Residue Replacements in an Antibody Fv Directed at an SRPBCC Family Protein from Halorhabdus

The target is an SRPBCC family protein from Halorhabdus, and the binder is an antibody Fv made of a heavy (H:) and a light (L:) variable domain.

Target sequence: MFTHEASICVGVPPGTGFAFLADPRNQVKITPGLVAVSATPPEDGFATRYQYELAGVTLSGQLTDSLRRPPTRLVRSLSGALDGTVRYRLTATGNGTRITCAMAIRVPRAVLNAVPTAVVETRVEQEVTATLSTLQSYLEH

Starting binder sequence: VH: QVQLQQPGAELVKPGASVRLSCKASGYDLTLDSAYWVRQRPGQGLQSIGGIVSLNNYTNFNERFKTKATLTVDKSSSIAYLQLNSLTSEDSAVYYCTRLSIDYSGSIDFYWGQGTLVTVSA VL: DIQMTQTTSSLSASLGDRVTISCRASQDIDNDLNWYQQKPDGTVKLLIYYASKLQSGVSSRFSGSGSGTDYSLTIKNLEQEDIATYFCQQFYSPPYTFGGGTKLEIK

Backbone model:
């Protein structure tokens, strides 16, 4: 299990941040390695196909929202080649919102055969950091 | 769908160097890895090595450690194999490949169409 | 580097036959082994991964077996389209090395 958590402050209310994140097409815009295909109409969640690059391996699967609690919590689950979650928590501040992103993934054996675990750890850290910094850019512009 | 695009052929002189390209296309993905394989006429497949550009991680088949250099230009999504001090024994088809794992856990290696390198005076 | 050995370089068989192609690794590779088919035009296709798992879209006439250092590809009910060279590849540790290949001819 590879994990990383980080936070960023944005100058918008939690509801604005949540609305942006709730659309999985926006997740694709902010997460550098993530590619989504057209969404399946969801009953209880939001499902989309993903193609994800991790440490030089292309991974495919399904991304589903396993928790939506507007405006404060959103959890995305990854299944298929990856097994894991991307969790968002949005906390109101005096002038905006603190957004925390936590990624937790298990990777296939073939990834661990291909690269050292330190390469995967660095990639996960970079993914969370890039996601938050790009999210801030979209929300504040 | 990722597709790996390679030029069809390169003609080079003995003693020269050549840089072979492999470009990912089809989706807006950053290509940061490639695994390179060569096949001489009438011979089997030989692994050259691979690169994952994060932390400059590379691996080489011992036979190619001094013959080959691997790089990736992330901004253009192009991986490169440079071959040095070419001889006629380096005349071969050079494939780029990429590991993928699908939604069911199946492993595949995407293969480019290969670049035919001919080393001739 | 892990050395992969296919001791049979060519094999001749009749349509409808069953053939077995062997591959040996220089160390235990824990079933991290692929089988490929290369057609005469140079096209390479993955048949079997993890030693025994059939790739999607590949005929069930192909099967893989083995463990540790010794692996086999079996082709039953040979068809004309099976004329090809068959390679094993380990993906246990980079560089991902190949066996020397086994060329299958029919007749």
């Amino acid at each position: 299990m590879f994990t990383h958590e980080a936070s960023i402050c944005v100058g918008v209310p939690p509801g604005t941040g949540f609305a942006f994140l709730a659309d999985p097409r926006n997740q694709v815009k902010i997460t550098p390695g993530l590619v989504a295909v057209s969404a399946t109409p969801p009953e209880d969640g939001f499902a989309t196909r993903y193609q994800y690059e991790l440490a030089g391996v292309t991974l495919s699967g399904q991304l589903t929202d396993s928790l939506r609690r507007p405006p404060t919590r959103l959890v995305r689950s990854l299944s298929g080649a990856l097994d894991g979650t991307v969790r968002y928590r949005l906390t109101a501040t005096g002038n905006g919102t603190r957004i925390t992103c936590a990624m937790a993934i298990r990777v296939p054996r073939a990834v661990l055969n291909a690269v050292p675990t330190a390469v995967v750890e660095t990639r996960v850290e970079q993914e969370v950091t890039a996601t938050l910094s790009t999210l801030q850019s979209y929300l504040e512009h | 769908q990722v597709q790996l695009q390679q030029p069809g052929a390169e003609l080079v002189k003995p003693g020269a160097s050549v840089r072979l390209s492999c470009k990912a296309s089809g989706y807006d993905l950053t290509l940061d890895s490639a695994y390179w394989v060569r096949q001489r006429p009438g011979q089997g497949l030989q692994s050259i090595g691979g690169i994952v550009s994060l932390n400059n991680y590379t691996n080489f088949n011992e036979r190619f450690k001094t013959k080959a250099t691997l790089t990736v230009d992330k901004s253009s999504s192009i991986a490169y194999l440079q071959l040095n001090s070419l001889t006629s024994e380096d005349s071969a088809v050079y494939y780029c490949t990429r590991l993928s794992i699908d939604y069911s856990g199946s492993i595949d290696f995407y293969w480019g169409q290969g670049t035919l390198v001919t080393v001739s005076a | 580097d892990i050395q992969m050995t296919q001791t049979t370089s060519s094999l001749s068989a009749s349509l409808g036959d069953r053939v077995t192609i062997s591959c040996r690794a220089s160390q235990d590779i824990d079933n991290d082994l692929n089988w490929y088919q290369q057609k005469p035009d140079g096209t390479v296709k993955l048949l079997i991964y993890y030693a025994s798992k059939l790739q999607s879209g590949v005929s069930s006439r192909f099967s893989g077996s083995g463990s540790g250092t010794d692996y086999s590809l079996t082709i039953k009910n040979l068809e004309q389209e099976d004329i090809a060279t068959y390679f094993c590849q380990q993906f246990y540790s980079p560089p991902y090395t190949f066996g020397g290949g086994t060329k299958l001819e029919i007749k």

All structures and binding outcomes below were computed, not measured, and may not reflect real binding. Binder residues carry the prefix H: or L:, target residues are named as such, and numbering is sequential along each chain.

1. Scored the H:N55F and L:Y92K variant; predicted verdict: beneficial. The candidate became the running best, with both replacements carried forward. H:Asn55, in CDR-H2, had only grazed target Thr122, whereas H:Phe55 packed against target Val119 and Thr122 on a helix. H:Leu54 next to it gave up its own packing on Val119. In CDR-L3, L:Lys92 kept the same slight contact with target Asn113 that L:Tyr92 had made. The likelier source of the gain is the larger nonpolar surface of phenylalanine against Val119, although the two replacements were not tested apart.

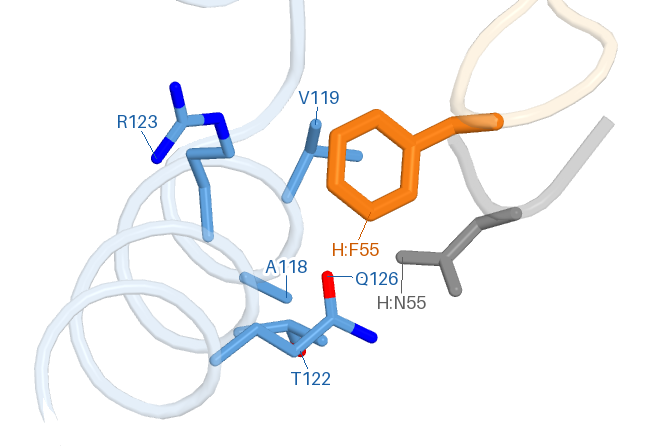
H:N55F in close-up, with the old side chain in gray, the new one in orange and target residues, including Val119, Thr122 and Arg123, in blue. Here and below, any dashes link polar atoms that lie close in one sampled model; the discussion ignores those that don't recur across predictions.

2. Computed H:S100I with H:I101W vs. the running best; predicted outcome: strongly negative for binding. The candidate was set aside. Both positions lie in CDR-H3. H:Ser100 had touched target Val57 and Thr58 lightly. H:Ile101 had packed among target Val57, Leu59, Ala81 and Pro108, while its backbone formed hydrogen bonds with the backbone of Thr58 and Ser60. For the new pair, the model gave no placement that could be trusted, so the new contacts are unknown. Tryptophan is much bulkier than isoleucine and may not fit among those four residues, but H:S100I could also have contributed.

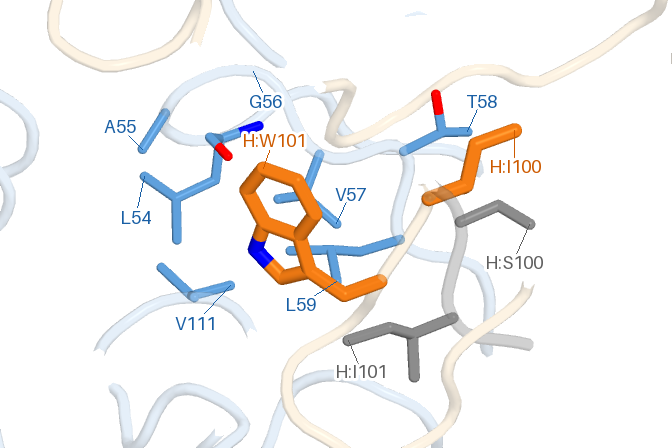
H:S100I and H:I101W, with the variant laid onto the earlier design's pose, near target Val57, Thr58 and Leu59.

3. Where H:S100A and H:Y103E are made, this binder's affinity is predicted to climb. The candidate became the running best, and both replacements were kept. At position 100, alanine made the same light contacts with target Val57 and Thr58 as serine had. At position 103, also in CDR-H3, H:Tyr103 had only brushed target Ser60, Gly61, Gly80 and Ala81, while H:Glu103 formed a salt bridge with target Arg49 on a strand. The pairing of opposite charges offers a plausible reason for the gain, though the share due to H:S100A is unknown.

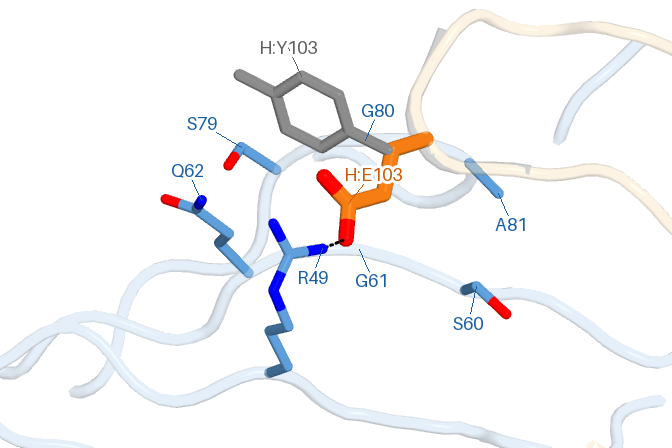
H:Y103E in close-up, with target Arg49, Ser60 and Gly61 among the residues drawn.

4. With H:S33G and H:S106T in place, binding is predicted to rise. This candidate in turn became the running best, again with both replacements. H:Ser33, in CDR-H1, had packed on target Gly56, and its side chain had hydrogen-bonded to the backbone there. Glycine kept only a slight contact. The neighboring H:Asp32, however, gained side-chain hydrogen bonds to the backbone of target Ala55 and Gly56. Removing the serine side chain may have left H:Asp32 freer to make them. Position 106, in CDR-H3, had no steady target contact with either residue, so nothing visible credits or discounts H:S106T.

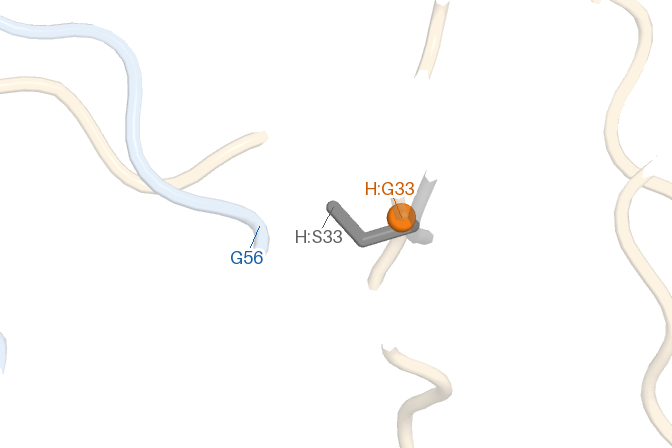
H:S33G in close-up, beside target Gly56.

5. Now, when it comes to H:N56D and H:I107L, binding to the target is predicted to get worse. The running best was unchanged. In CDR-H2, neither H:Asn56 nor H:Asp56 had a steady target contact. In CDR-H3, H:Leu107 brushed target Ala110 just as H:Ile107 had. The one recorded loss was elsewhere: H:Tyr27 no longer packed on target Ala36. The contacts at the replaced positions do not explain the decline.

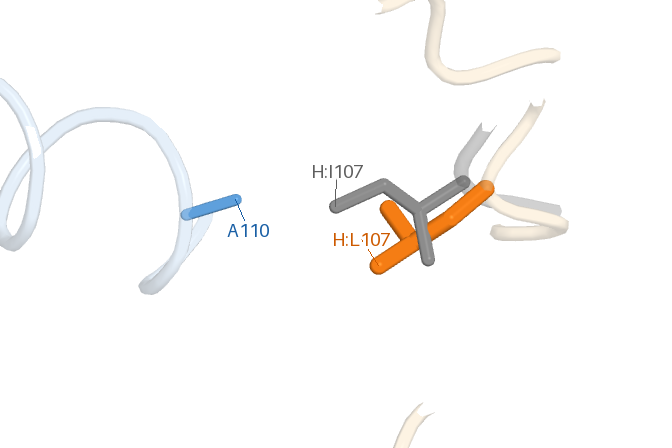
H:I107L in close-up, beside target Ala110.

6. It seems that the H:D28L and H:I107L variant binds the target about as strongly as the running best, by prediction. It was not carried forward. H:Asp28, in CDR-H1, had made slight contact with target Val35, while H:Leu28 packed on Val35 and Glu53. At the same time H:Leu29 lost its packing on Val35. One nonpolar contact may simply have replaced another. H:Leu107 again only brushed target Ala110, and its presence in a candidate of unchanged standing suggests that H:I107L need not be harmful by itself.

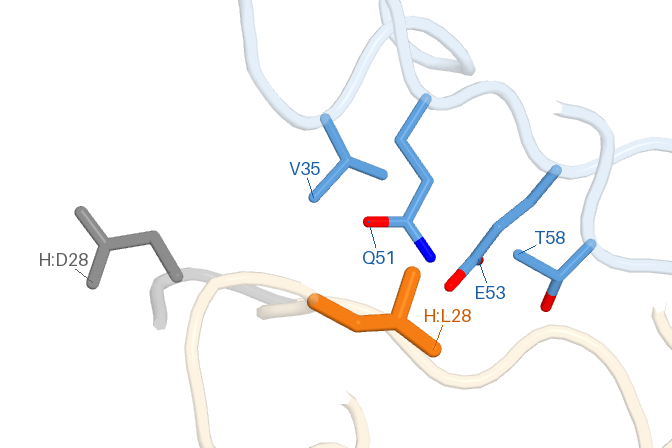
H:D28L in close-up, with the old binder laid onto the new pose, near target Val35 and Glu53.

7. Scored the H:G33S and H:A100V variant; predicted verdict: strongly detrimental. The running best stood. The first replacement restored the serine of the starting design, and with it the packing on target Gly56 and the side-chain hydrogen bond to that residue's backbone. H:Asp32 then lost its hydrogen bonds to the backbone of target Ala55 and Gly56, the reverse of the exchange seen in paragraph 4. H:Leu54 also lost its packing on target Val119. H:Val100 packed on target Thr58, where alanine had only touched it. A serine side chain at position 33 may interfere with H:Asp32, but the size of the drop cannot be assigned to either replacement.

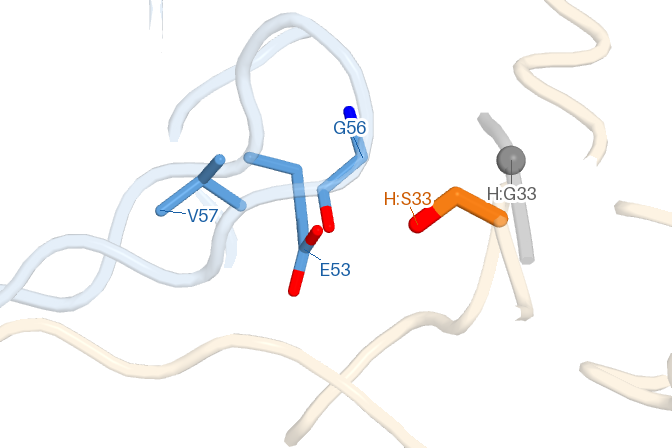
H:G33S in close-up, with target Glu53, Gly56 and Val57.

8. Computed H:T30E with L:F91S vs. the running best; predicted outcome: strongly negative for binding. The candidate was dropped. H:Thr30, in CDR-H1, had lightly touched target Val35 and Glu53. L:Phe91, in CDR-L3, had used its backbone to hydrogen-bond with target Asn113. Neither new residue was placed with confidence, so their contacts cannot be described. A glutamate introduced close to target Glu53 would be expected to meet like charge, which may be part of the reason. The effect of L:F91S alone remains open.

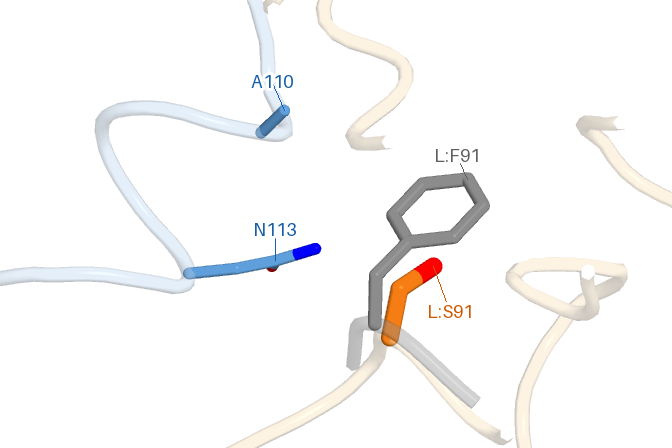
L:F91S, with the variant laid onto the earlier design's pose, near target Ala110 and Asn113.

9. Where H:R98P and H:I107L are made, this binder's affinity is predicted to slip badly. Neither replacement was kept. H:Arg98, in CDR-H3, had packed on target Glu53, Gly56 and Val57, and its side chain had hydrogen-bonded to the backbone of Val57 and to Thr58. H:Pro98 made no steady contact. Packing by H:Tyr27 on target Ala36 and by H:Leu54 on target Val119 was also lost, while H:Leu107 now packed on target Ala110. Proline has neither the charge nor the hydrogen-bonding side chain of arginine, which probably accounts for much of the loss.

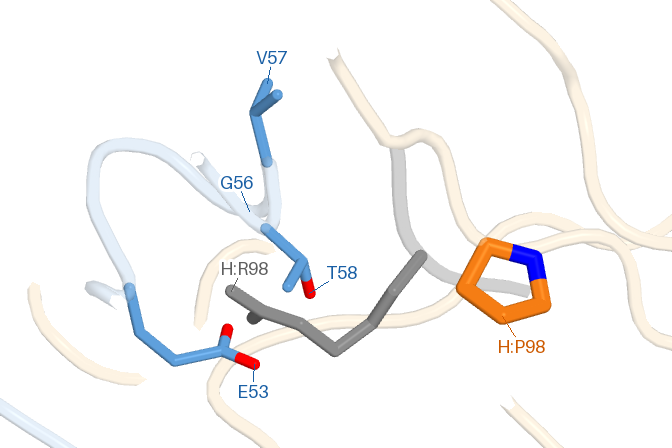
H:R98P in close-up, with target Glu53, Gly56, Val57 and Thr58.

10. With H:F55N and H:E103Y in place, binding is predicted to fall. The running best was retained. Both replacements returned to residues of the starting design. H:Asn55 had no steady contact, so the packing of H:Phe55 on target Val119 and Thr122 disappeared. H:Tyr103 only brushed target Arg49, Ser60, Gly61 and Gly80, in place of the salt bridge to Arg49 and the packing on Gly61 made by H:Glu103. H:Tyr27 also lost its packing on target Ala36. The decline fits the loss of a nonpolar contact and a charge pair, without showing which mattered more.

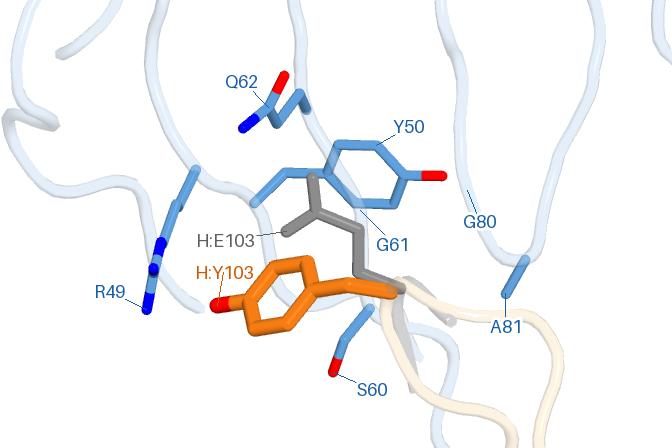
H:E103Y in close-up, with target Arg49, Ser60 and Gly61 among the residues drawn.

11. Now, when it comes to H:Y35L and L:Y96H, binding to the target is predicted to stay about where it was. The candidate did not replace the running best. H:Tyr35, in CDR-H1, had lightly touched target Ala55, Gly56 and Ala114. L:Tyr96, in CDR-L3, had done the same with target Ala110, Asn113 and Ala114. Neither new residue kept a steady contact. L:Phe91 gained packing on target Ala110, and H:Tyr27 lost its packing on target Ala36. The contacts given up at the two positions were slight, which may be why little changed.

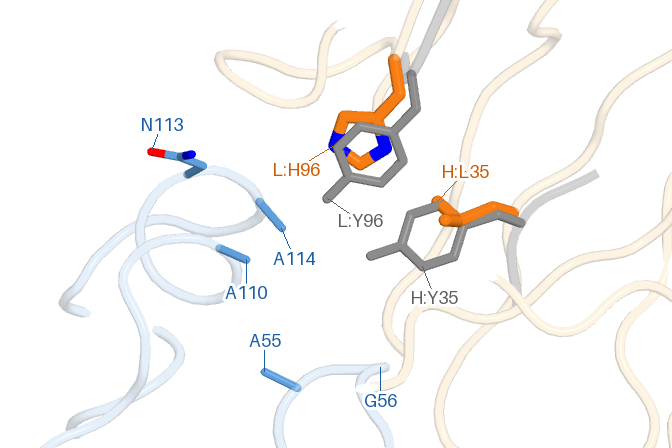
H:Y35L and L:Y96H in close-up, with target Gly56, Ala110, Asn113 and Ala114 among the residues drawn.

12. It seems that the H:L31W and H:Y57T variant binds the target far less strongly than the running best, by prediction. It was rejected. H:Leu31, in CDR-H1, had only brushed target Glu53, and H:Trp31 made no steady contact. H:Tyr57, in CDR-H2, had packed on target Val115 and Pro116, a contact that H:Thr57 did not make. H:Tyr27 lost its packing on target Ala36, while the backbone of L:Lys92 gained a hydrogen bond to target Asn113. Threonine is smaller than tyrosine and lacks its aromatic ring, so the lost packing is a probable contributor.

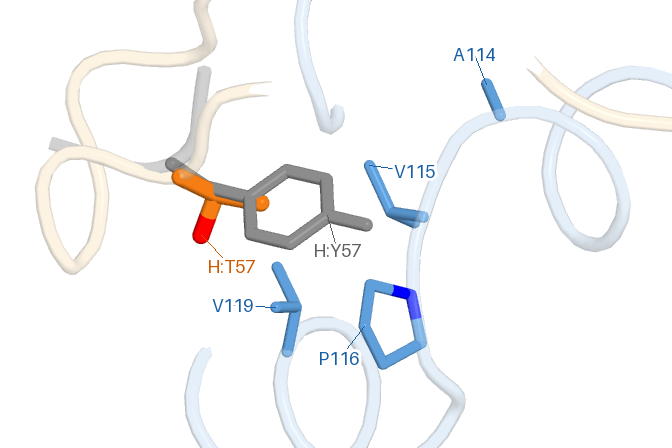
H:Y57T in close-up, with target Val115, Pro116 and Val119 among the residues drawn.

13. Scored the H:Y57T and H:A100D variant; predicted verdict: detrimental. The running best was again unchanged. H:Thr57 once more failed to pack on target Val115 and Pro116. H:Asp100 lightly touched target Thr58 and Ser60, where H:Ala100 had touched Val57 and Thr58. The drop was smaller than in paragraph 12, although both candidates carried H:Y57T. That replacement may therefore cost binding in both cases, with its partner affecting how much.

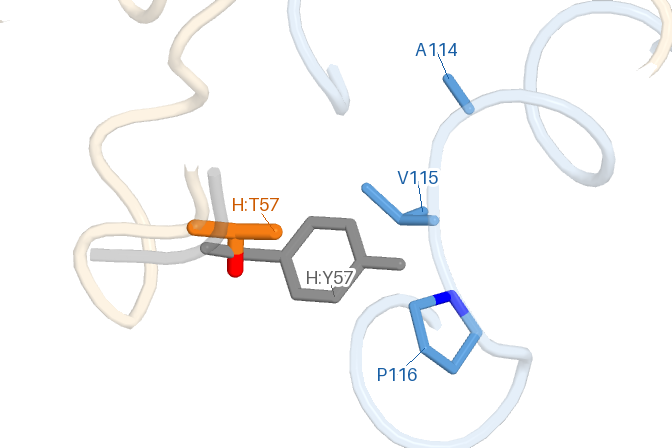
H:Y57T in close-up, with target Ala114, Val115 and Pro116.

14. Computed H:L99F with H:Y110D vs. the running best; predicted outcome: strongly negative for binding. Neither replacement was adopted. Both positions are in CDR-H3. H:Phe99 kept the packing on target Val57 and the backbone hydrogen bonding with Thr58 that H:Leu99 had made, and it added packing on target Ala110. The backbone of H:Glu103 also gained a hydrogen bond with that of target Ser60. Position 110 had no steady target contact before or after. The contacts, if anything, increased, and they do not explain the result.

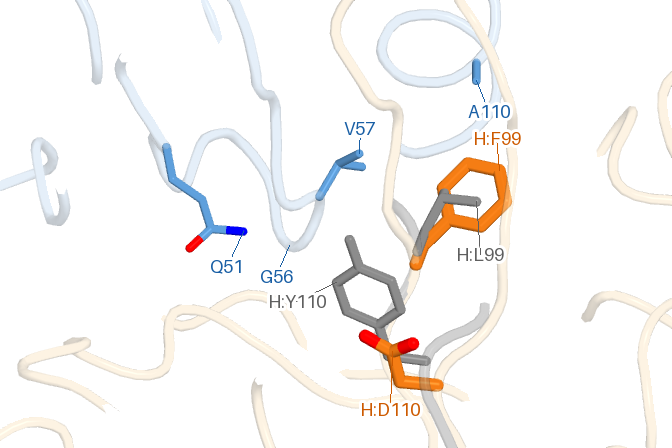
H:L99F and H:Y110D in close-up, with target Val57 and Ala110 among the residues drawn.

15. Where H:D32W and L:D32Y are made, this binder's affinity is predicted to slip by a large margin. The running best was kept. H:Asp32 had sat near the like charge of target Glu53 but had hydrogen-bonded through its side chain to the backbone of Ala55 and Gly56. H:Trp32 had no steady contact. L:Asp32, in CDR-L1, had formed a salt bridge with target Arg109 and a hydrogen bond to Asn113, while L:Tyr32 merely packed on both. H:Tyr27 lost its packing on target Ala36, and H:Arg98 lost its hydrogen bond to Thr58. Replacing two charged side chains with uncharged aromatic ones probably removed useful polar contacts on both chains.

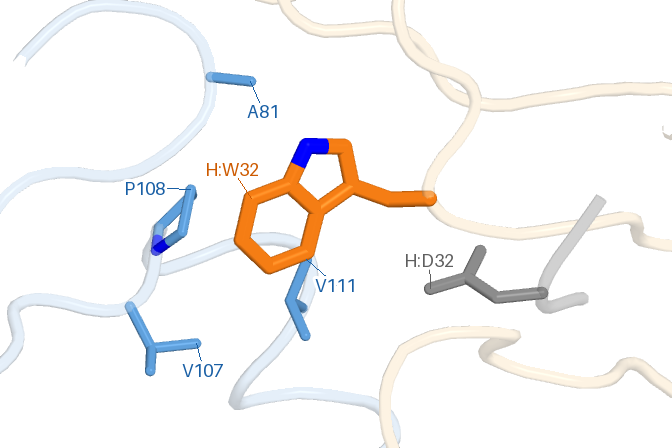
H:D32W in close-up, with the old binder laid onto the new pose, near target Ala81, Val107, Pro108 and Val111.

16. With H:L99F and L:D32S in place, binding is predicted to fall sharply. The candidate was not carried forward. H:Leu99 had packed on target Val57 and shared backbone hydrogen bonding with Thr58. L:Asp32 had held target Arg109 by a salt bridge and Asn113 by a hydrogen bond. The model did not place either new residue reliably. Serine carries no charge and cannot form a salt bridge with Arg109, which offers one likely reason, but H:L99F was also present in the other large drop of paragraph 14.

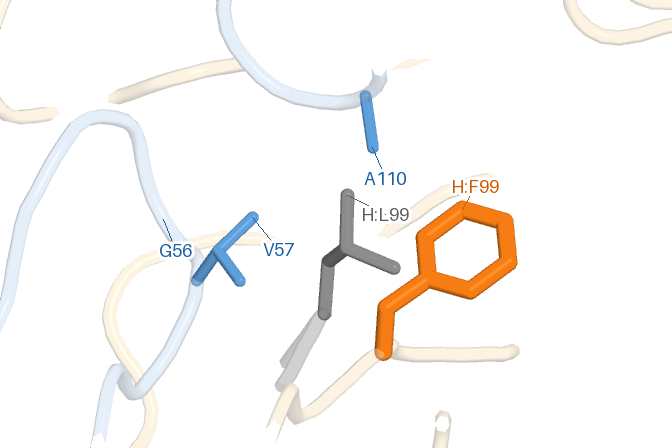
H:L99F in close-up, with target Gly56, Val57 and Ala110.

The overall best was the candidate of paragraph 4. It carries H:S33G, H:N55F, H:S100A, H:Y103E, H:S106T and L:Y92K, and is predicted to bind far better than the starting design. Confidence in its modelled interface is moderate.

Final binder sequence: VH: QVQLQQPGAELVKPGASVRLSCKASGYDLTLDGAYWVRQRPGQGLQSIGGIVSLFNYTNFNERFKTKATLTVDKSSSIAYLQLNSLTSEDSAVYYCTRLAIDESGTIDFYWGQGTLVTVSA VL: DIQMTQTTSSLSASLGDRVTISCRASQDIDNDLNWYQQKPDGTVKLLIYYASKLQSGVSSRFSGSGSGTDYSLTIKNLEQEDIATYFCQQFKSPPYTFGGGTKLEIK

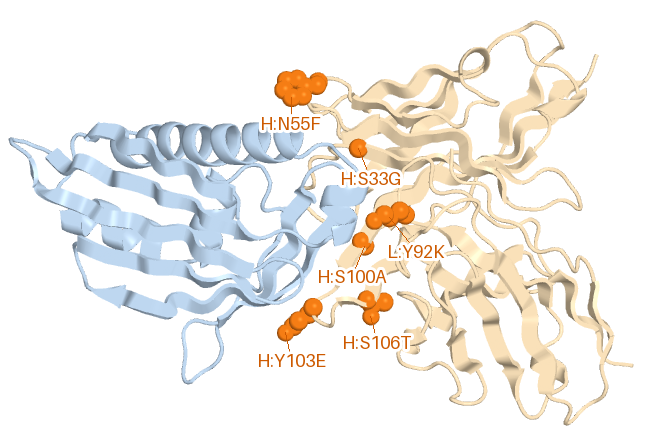
The whole final complex, with the target in pale blue, the binder in pale orange and the side chains that differ from the start as orange spheres.

For this target, the predictions favor a binder centered on CDR-H3. They favor arginine at H:98, against target Glu53, Gly56, Val57 and Thr58, and isoleucine at H:101, among target Val57, Leu59, Ala81 and Pro108. Leucine is favored at H:99, since both candidates with phenylalanine there fell sharply, though never with that replacement alone. Glutamate is favored at H:103, opposite target Arg49. At H:100, the small alanine is carried by the best design, but its own effect was never isolated.

Around this center, the predictions favor nonpolar or aromatic side chains in CDR-H2: phenylalanine at H:55 against target Val119 and Thr122, and tyrosine at H:57 against Val115 and Pro116. In CDR-H1, they favor glycine at H:33 beside an aspartate at H:32 that reaches the backbone of target Ala55 and Gly56. On the light chain, they favor aspartate at L:32, facing target Arg109 and Asn113. L:Asp30 also forms a modelled salt bridge with Arg109, but it was never varied.

The predictions advise against losing charge at H:98 or L:32, adding bulk at H:101, or placing further negative charge near target Glu53 at H:30. Each of these warnings rests on paired replacements and so remains provisional. More freedom is expected at H:28, H:35 and L:96, where the replacements tried left predicted binding about level. H:107 may also tolerate leucine. Contacts alone are an incomplete guide, because H:L99F with H:Y110D kept or gained contacts and was still predicted to bind far less well.